Q: The target is NatC, a eukaryotic N-terminal methionine N(alpha)-acetyltransferase, with this sequence: MSNSAEAKVDPISYVSYESEVQLPAIVSLIENDLSEPYSIYTYRYFIHNWPKLCFLAMDKDTCVGVIICKLDPHKDRMRGYIAMLAVAKDYRKRSIGTRLVEEAVLAMKHQNADEIVLETEYTNQGAMSLYQRLGFIKDKRLYRYYLNGIDAFRLKLFCNTMVS

The starting design is a 90-residue minibinder: NEVDELVNAMMFYVRRTQDADDYSQEDVDEFFDFIFKQLGNEKVKDDLNEAKEVVSDFLKKNKPRSEYPKLRKELKKKAKKIFKKIKESQ

How does it sit on the target?

A: All structures and binding verdicts here are computed, with no experiment behind them. On the binder's first helix, Glu5 hydrogen-bonds to target Ser39 and the Ile40 backbone, Phe12 rests against target Tyr38, Thr42 and Phe46, and Arg15 forms a salt bridge with target Glu36. The second helix covers target Tyr41, Arg44, Tyr45 and His48. This design is the template until a mutant outranks it and takes over.

Q: Does Phe12Val/Phe34Leu make it a better or a worse binder?

A: A far worse one, by prediction. In the template, binder Phe12 meets target Tyr38, Thr42 and Phe46, while binder Phe34 meets target Arg44, Tyr45 and His48. The mutant cannot be placed reliably, so its contacts are unknown. Losing both rings plausibly removes too much buried surface.

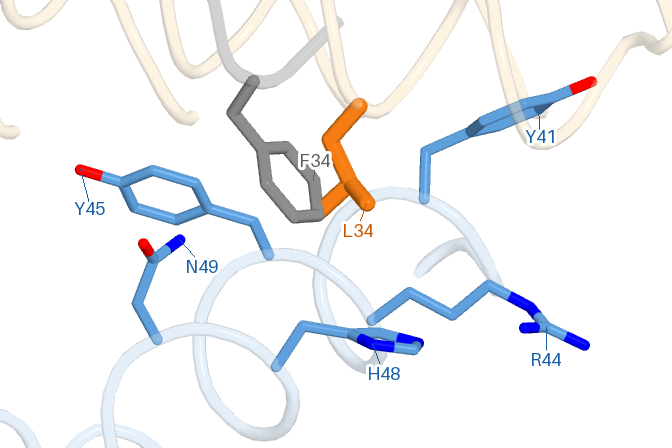
Phe34Leu near target Arg44, Tyr45 and His48, with the old side chain gray, the new one orange and target residues blue. Throughout, dashed lines are the polar contacts of just the one model drawn; the text goes by what most predictions agree on, which may be fewer bonds.

Q: Is binding better after Arg16His/Phe34Leu, or not?

A: Not better; predicted binding is about unchanged. Binder His16 keeps contact with target Tyr81, adds a hydrogen bond to target Lys70 and removes a positive charge near target Arg154. Binder Leu34 retains only target Tyr45. A gain may offset a loss, or both may matter little.

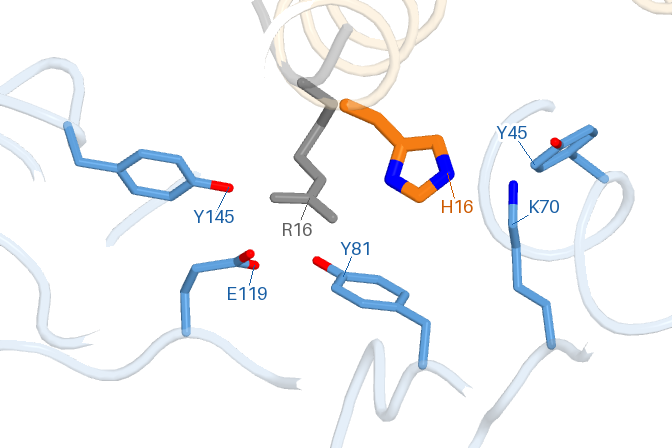
Arg16His beside target Lys70, Tyr81 and Glu119.

Q: Would Glu5Leu bind better or worse than the template?

A: Worse, in the model. Leucine keeps the backbone hydrogen bond to target Ser39, but its side chain cannot make glutamate's bonds to target Ser39 and Ile40. Binder Arg15 also loses its salt bridge. The site appears to need a hydrogen-bond acceptor.

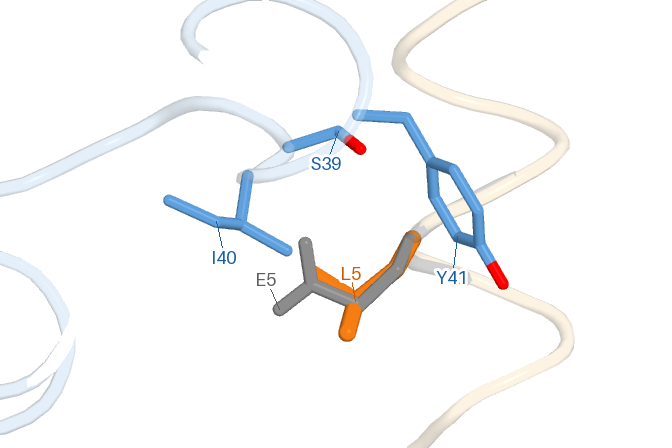
Glu5Leu by target Ser39, Ile40 and Tyr41, with the old binder overlaid on the new pose.

Q: How does binding shift, if at all, with Phe34Tyr?

A: It is predicted to shift downward. The ring still lies against target Arg44, Tyr45 and His48, and gains hydrogen bonds to His48 and the Arg44 backbone. These contacts do not explain the drop, a reminder that extra hydrogen bonds need not improve a design.

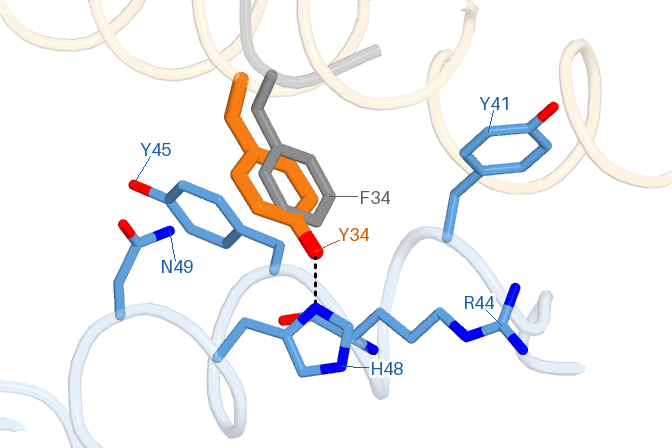
Phe34Tyr among target Arg44, Tyr45 and His48.

Q: Is binding increased, decreased or unchanged by Asp19Ala?

A: Increased, as computed. Binder Asp19, on the first helix, only grazes target Leu142, Tyr145 and Arg154, whereas alanine settles against Tyr145. A small nonpolar group probably suits that ring better than a carboxylate, which is costly to strip of water. Ala19 joins the template.

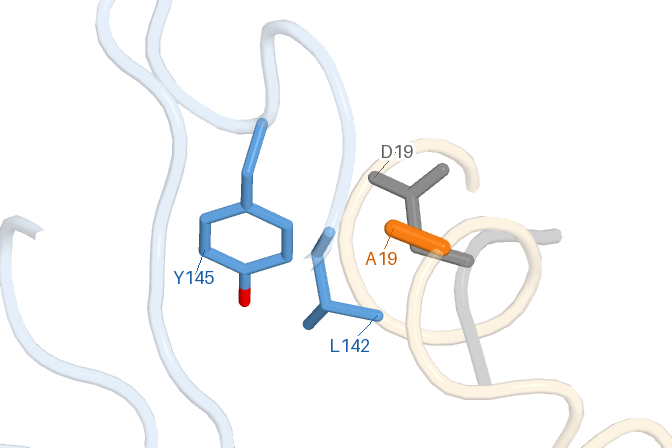
Asp19Ala next to target Leu142 and Tyr145.

Q: Is Glu5Leu/Leu39Gly going to bind worse?

A: Yes, it is expected to. Binder position 5 again loses its side-chain hydrogen bonds, and glycine gives up the second-helix contact that Leu39 makes with target Tyr41. Binder Met11 and Arg15 pick up target Leu147 and Tyr146 respectively, but binder Ala19 parts from target Tyr145.

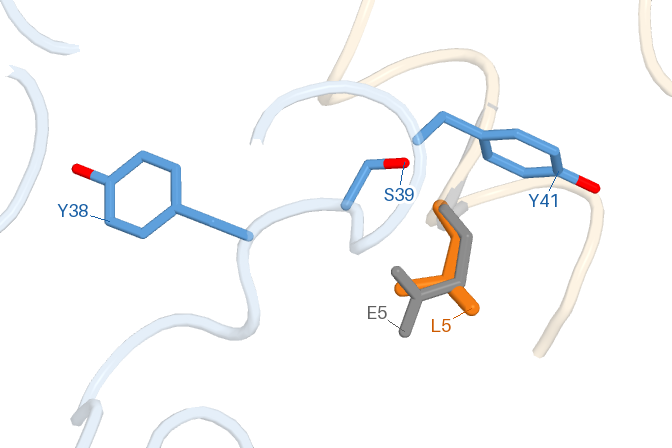
Glu5Leu near target Tyr38, Ser39 and Tyr41, with the old binder superimposed on the new pose.

Q: Does Leu6Ala/Phe34Trp give a better or a worse binder?

A: A much worse one, the prediction says. Binder position 6 only skims target Tyr41 either way. Binder Trp34 keeps target Arg44 and Tyr45 but trades His48 for Tyr41, while binder Ile35 loses target Tyr41 and binder Arg16 loses target Tyr81. The bulkier ring may disturb the fit, though its effect is not isolated.

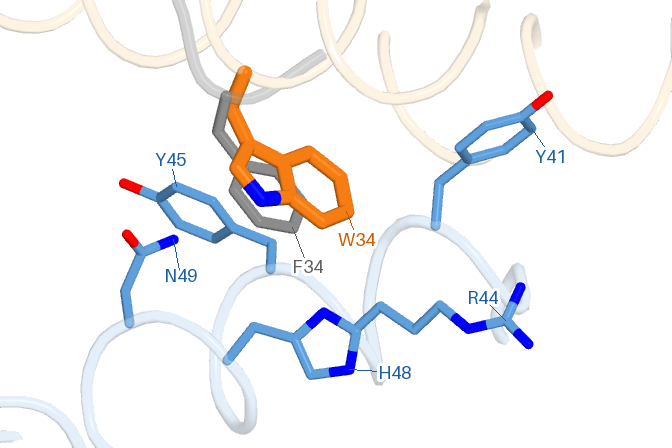
Phe34Trp amid target Tyr41, Arg44, Tyr45 and His48.

Q: Does binding improve after Glu5Met/Phe12Tyr?

A: No, it is modelled as worse. Binder Tyr12 touches the same target residues as phenylalanine, but Met5 lacks glutamate's side-chain bonds to target Ser39 and Ile40. The salt bridge to target Glu36 also goes, although contacts with target His74 and Tyr145 appear. The lost polar bonds are a plausible cause.

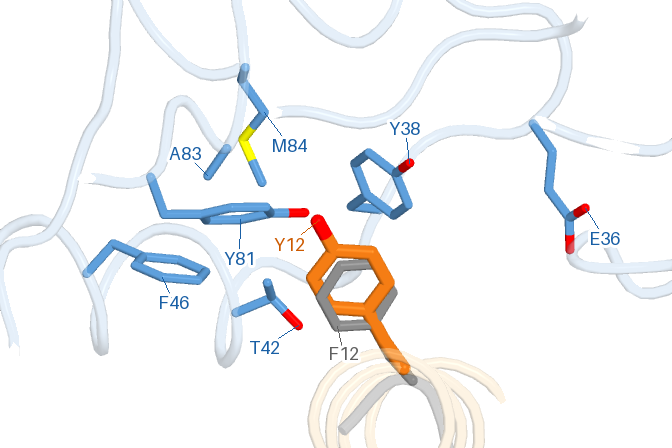
Phe12Tyr facing target Tyr38, Thr42 and Phe46.

Q: Would Phe12Val/Ile35Leu bind better or worse than the template?

A: Worse, by prediction. Binder Val12 merely brushes target Pro37 and Thr42, losing Tyr38 and Phe46. Binder Leu35 meets target Tyr41 as isoleucine does, and that tyrosine exchanges binder Leu39 for Leu6 as a partner. Valine seems too short to fill the ring's place.

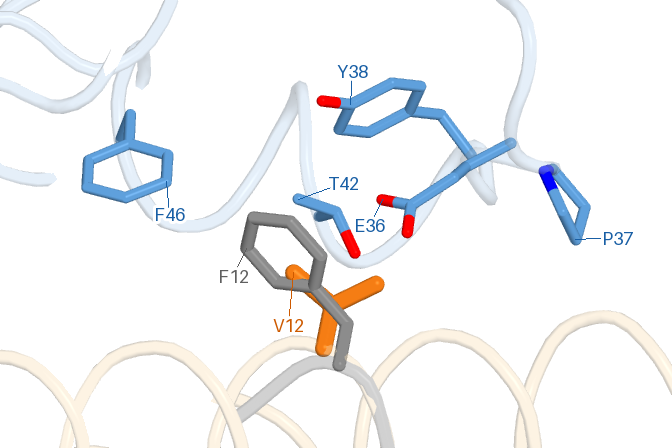
Phe12Val near target Pro37, Tyr38, Thr42 and Phe46.

Q: Which way, if any, does Glu5Asp move binding?

A: Downward, in the model. Aspartate keeps the charge and the backbone bond to target Ser39, yet loses the side-chain bonds to target Ser39 and Ile40. It is one carbon shorter, which suggests that charge is insufficient without reach.

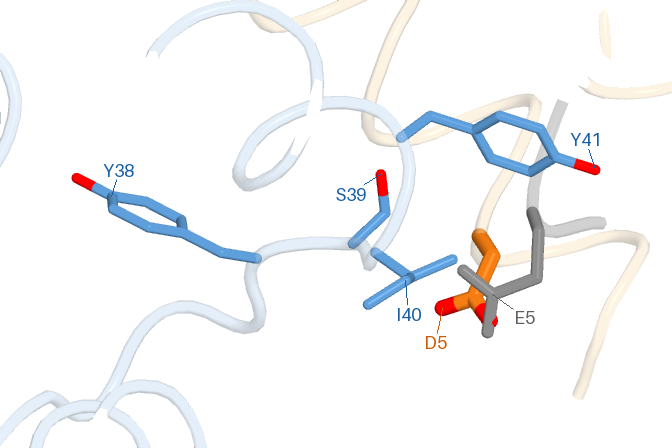
Glu5Asp alongside target Ser39, Ile40 and Tyr41.

Q: How would you classify the effect of Asn8Leu/Asp27Lys on binding?

A: As a large predicted increase. Binder Asn8 hardly reaches target Ser39, while leucine lies along the target loop at Pro37, Tyr38 and Ser39. On the second helix, binder Asp27 sits near the equally negative target Asp72; lysine forms a salt bridge there and hydrogen-bonds to the target Pro73 backbone. Binder Arg65 also gains bonds to the backbone of target Tyr145 and Tyr146. Nonpolar burial and charge pairing may both contribute, and both substitutions enter the template.

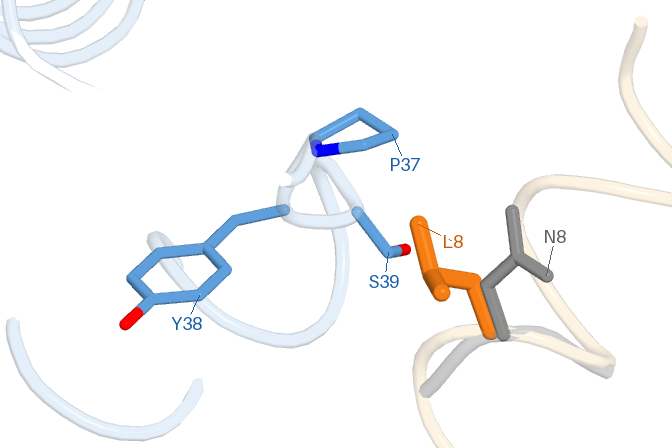
Asn8Leu beside target Pro37, Tyr38 and Ser39.

Q: Will Glu5Tyr/Arg15Met bind worse?

A: Yes, as computed. Binder Tyr5 leans on target Ile40 and Tyr41 without glutamate's side-chain bonds. Binder Met15 touches target Tyr145, Tyr146 and Leu147 but cannot pair with Glu36. Some contacts form elsewhere, while binder Leu8 and Phe12 lose part of theirs. The new packing apparently fails to repay these losses.

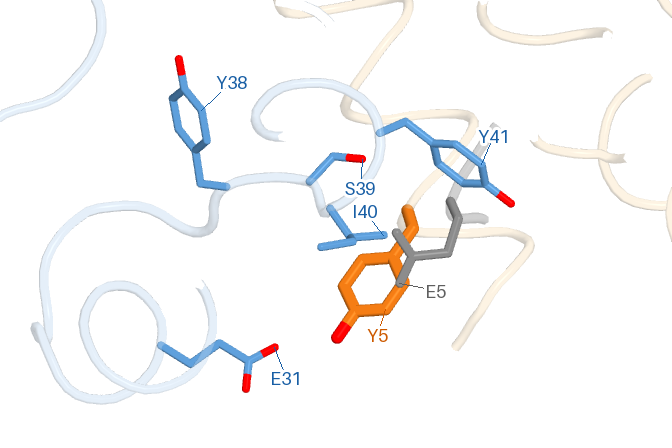
Glu5Tyr by target Ser39, Ile40 and Tyr41.

Q: Does Phe12Trp/Glu30Phe turn this into a better or a worse binder?

A: A better one, by prediction. Binder Trp12 keeps target Tyr38, Thr42 and Phe46 and extends to Tyr45. Binder Glu30, on the second helix, has no lasting partner, whereas phenylalanine nestles against target Tyr45, Asn49 and Trp50. Large rings probably suit this aromatic surface, although neither can be credited alone. Both are carried into the template.

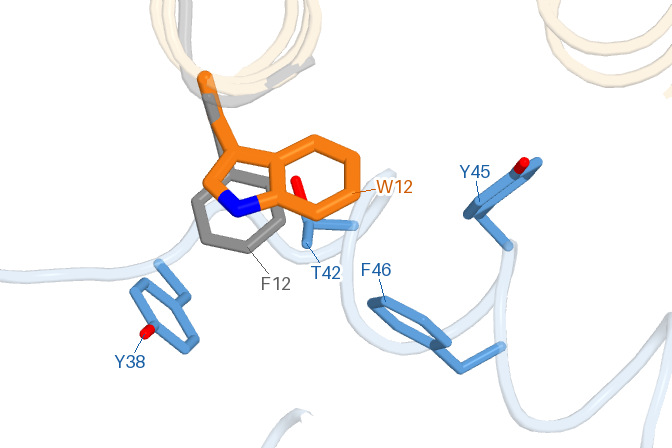
Phe12Trp among target Tyr38, Thr42, Tyr45 and Phe46.

Q: Is binding any better after Ala51Ile/Lys87Glu?

A: No, it is expected to stay about level. These positions, on the binder's third and fourth helices, make no stable target contact before or after, which likely explains the indifference.

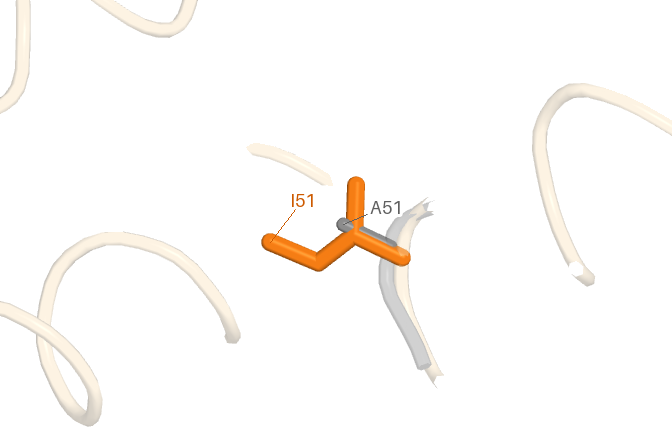
Ala51Ile, with no target residue near enough to draw.

Q: Would Arg65Lys bind better or worse than the template?

A: Neither; it is modelled as about the same. From the fourth helix, binder Arg65 bonds to the backbone of target Arg144 and Tyr145 and rests against Tyr145. Lysine bonds to the backbone of target Tyr143 and Arg144 instead. Either long, positive donor seems adequate.

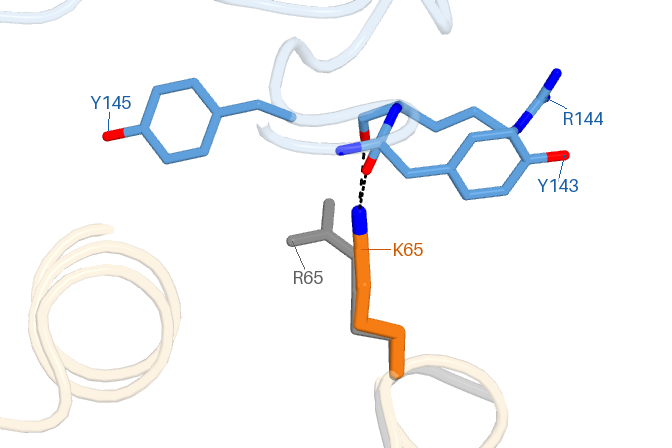
Arg65Lys next to target Tyr143, Arg144 and Tyr145.

Q: How does binding shift, if at all, with Ala9Tyr/Lys27Leu?

A: Sharply downward, by prediction. Binder Ala9 touches target Tyr41, and tyrosine adds Thr42 and Tyr45. Binder Leu27 forfeits the bonds to target Asp72 and Pro73, and binder Arg16 loses a salt bridge with target Glu119. Lost charge pairing, crowding by the new ring, or both could be responsible.

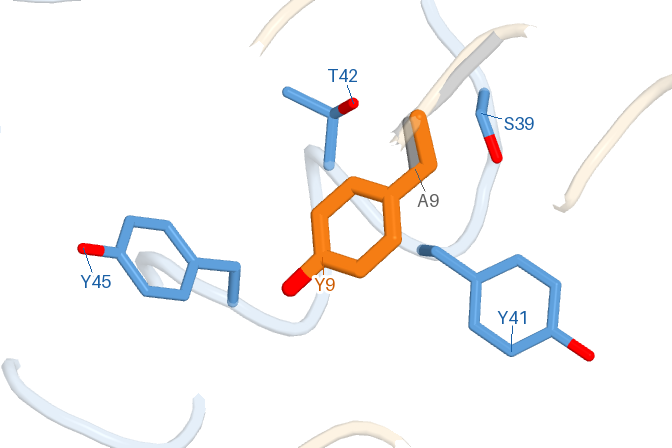
Ala9Tyr near target Tyr41, Thr42 and Tyr45.

Q: Which design ranks highest overall?

A: The one carrying Asn8Leu/Phe12Trp/Asp19Ala/Asp27Lys/Glu30Phe: NEVDELVLAMMWYVRRTQAADDYSQEKVDFFFDFIFKQLGNEKVKDDLNEAKEVVSDFLKKNKPRSEYPKLRKELKKKAKKIFKKIKESQ

It ranks far above the start, and its interface is predicted with confidence.

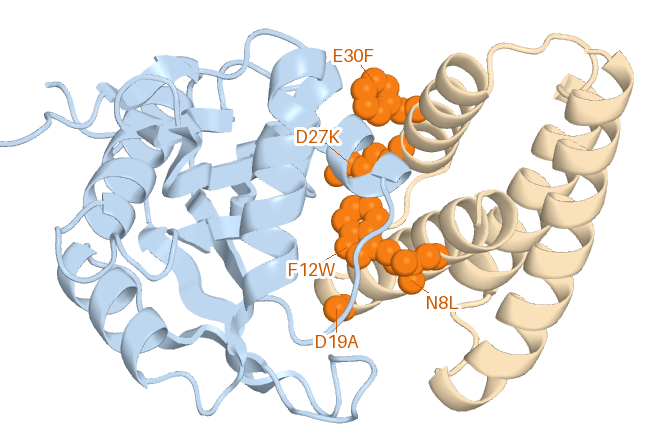
The whole final complex, with the target pale blue, the binder pale orange and side chains that differ from the start as orange spheres.

Q: What does this target want from a binder?

A: The predictions favor two helices laying nonpolar side chains over the target from Pro37 to Trp50. On the binder, that means leucine at 8, large aromatics at 12 and 30, and phenylalanine at 34, with alanine at 19 against target Tyr145. Around these they favor well-placed polar groups: glutamate at 5 for target Ser39 and Ile40, arginine at 15 for target Glu36, lysine at 27 for target Asp72, and arginine or lysine at 65. The evidence for positions 8, 12, 15, 27 and 30 comes only from paired substitutions.

They disfavor a shorter or nonpolar residue at binder position 5 and tyrosine at 34. Paired substitutions also caution against valine at 12, tryptophan at 34, and bulk at 9 combined with loss of the charge at 27.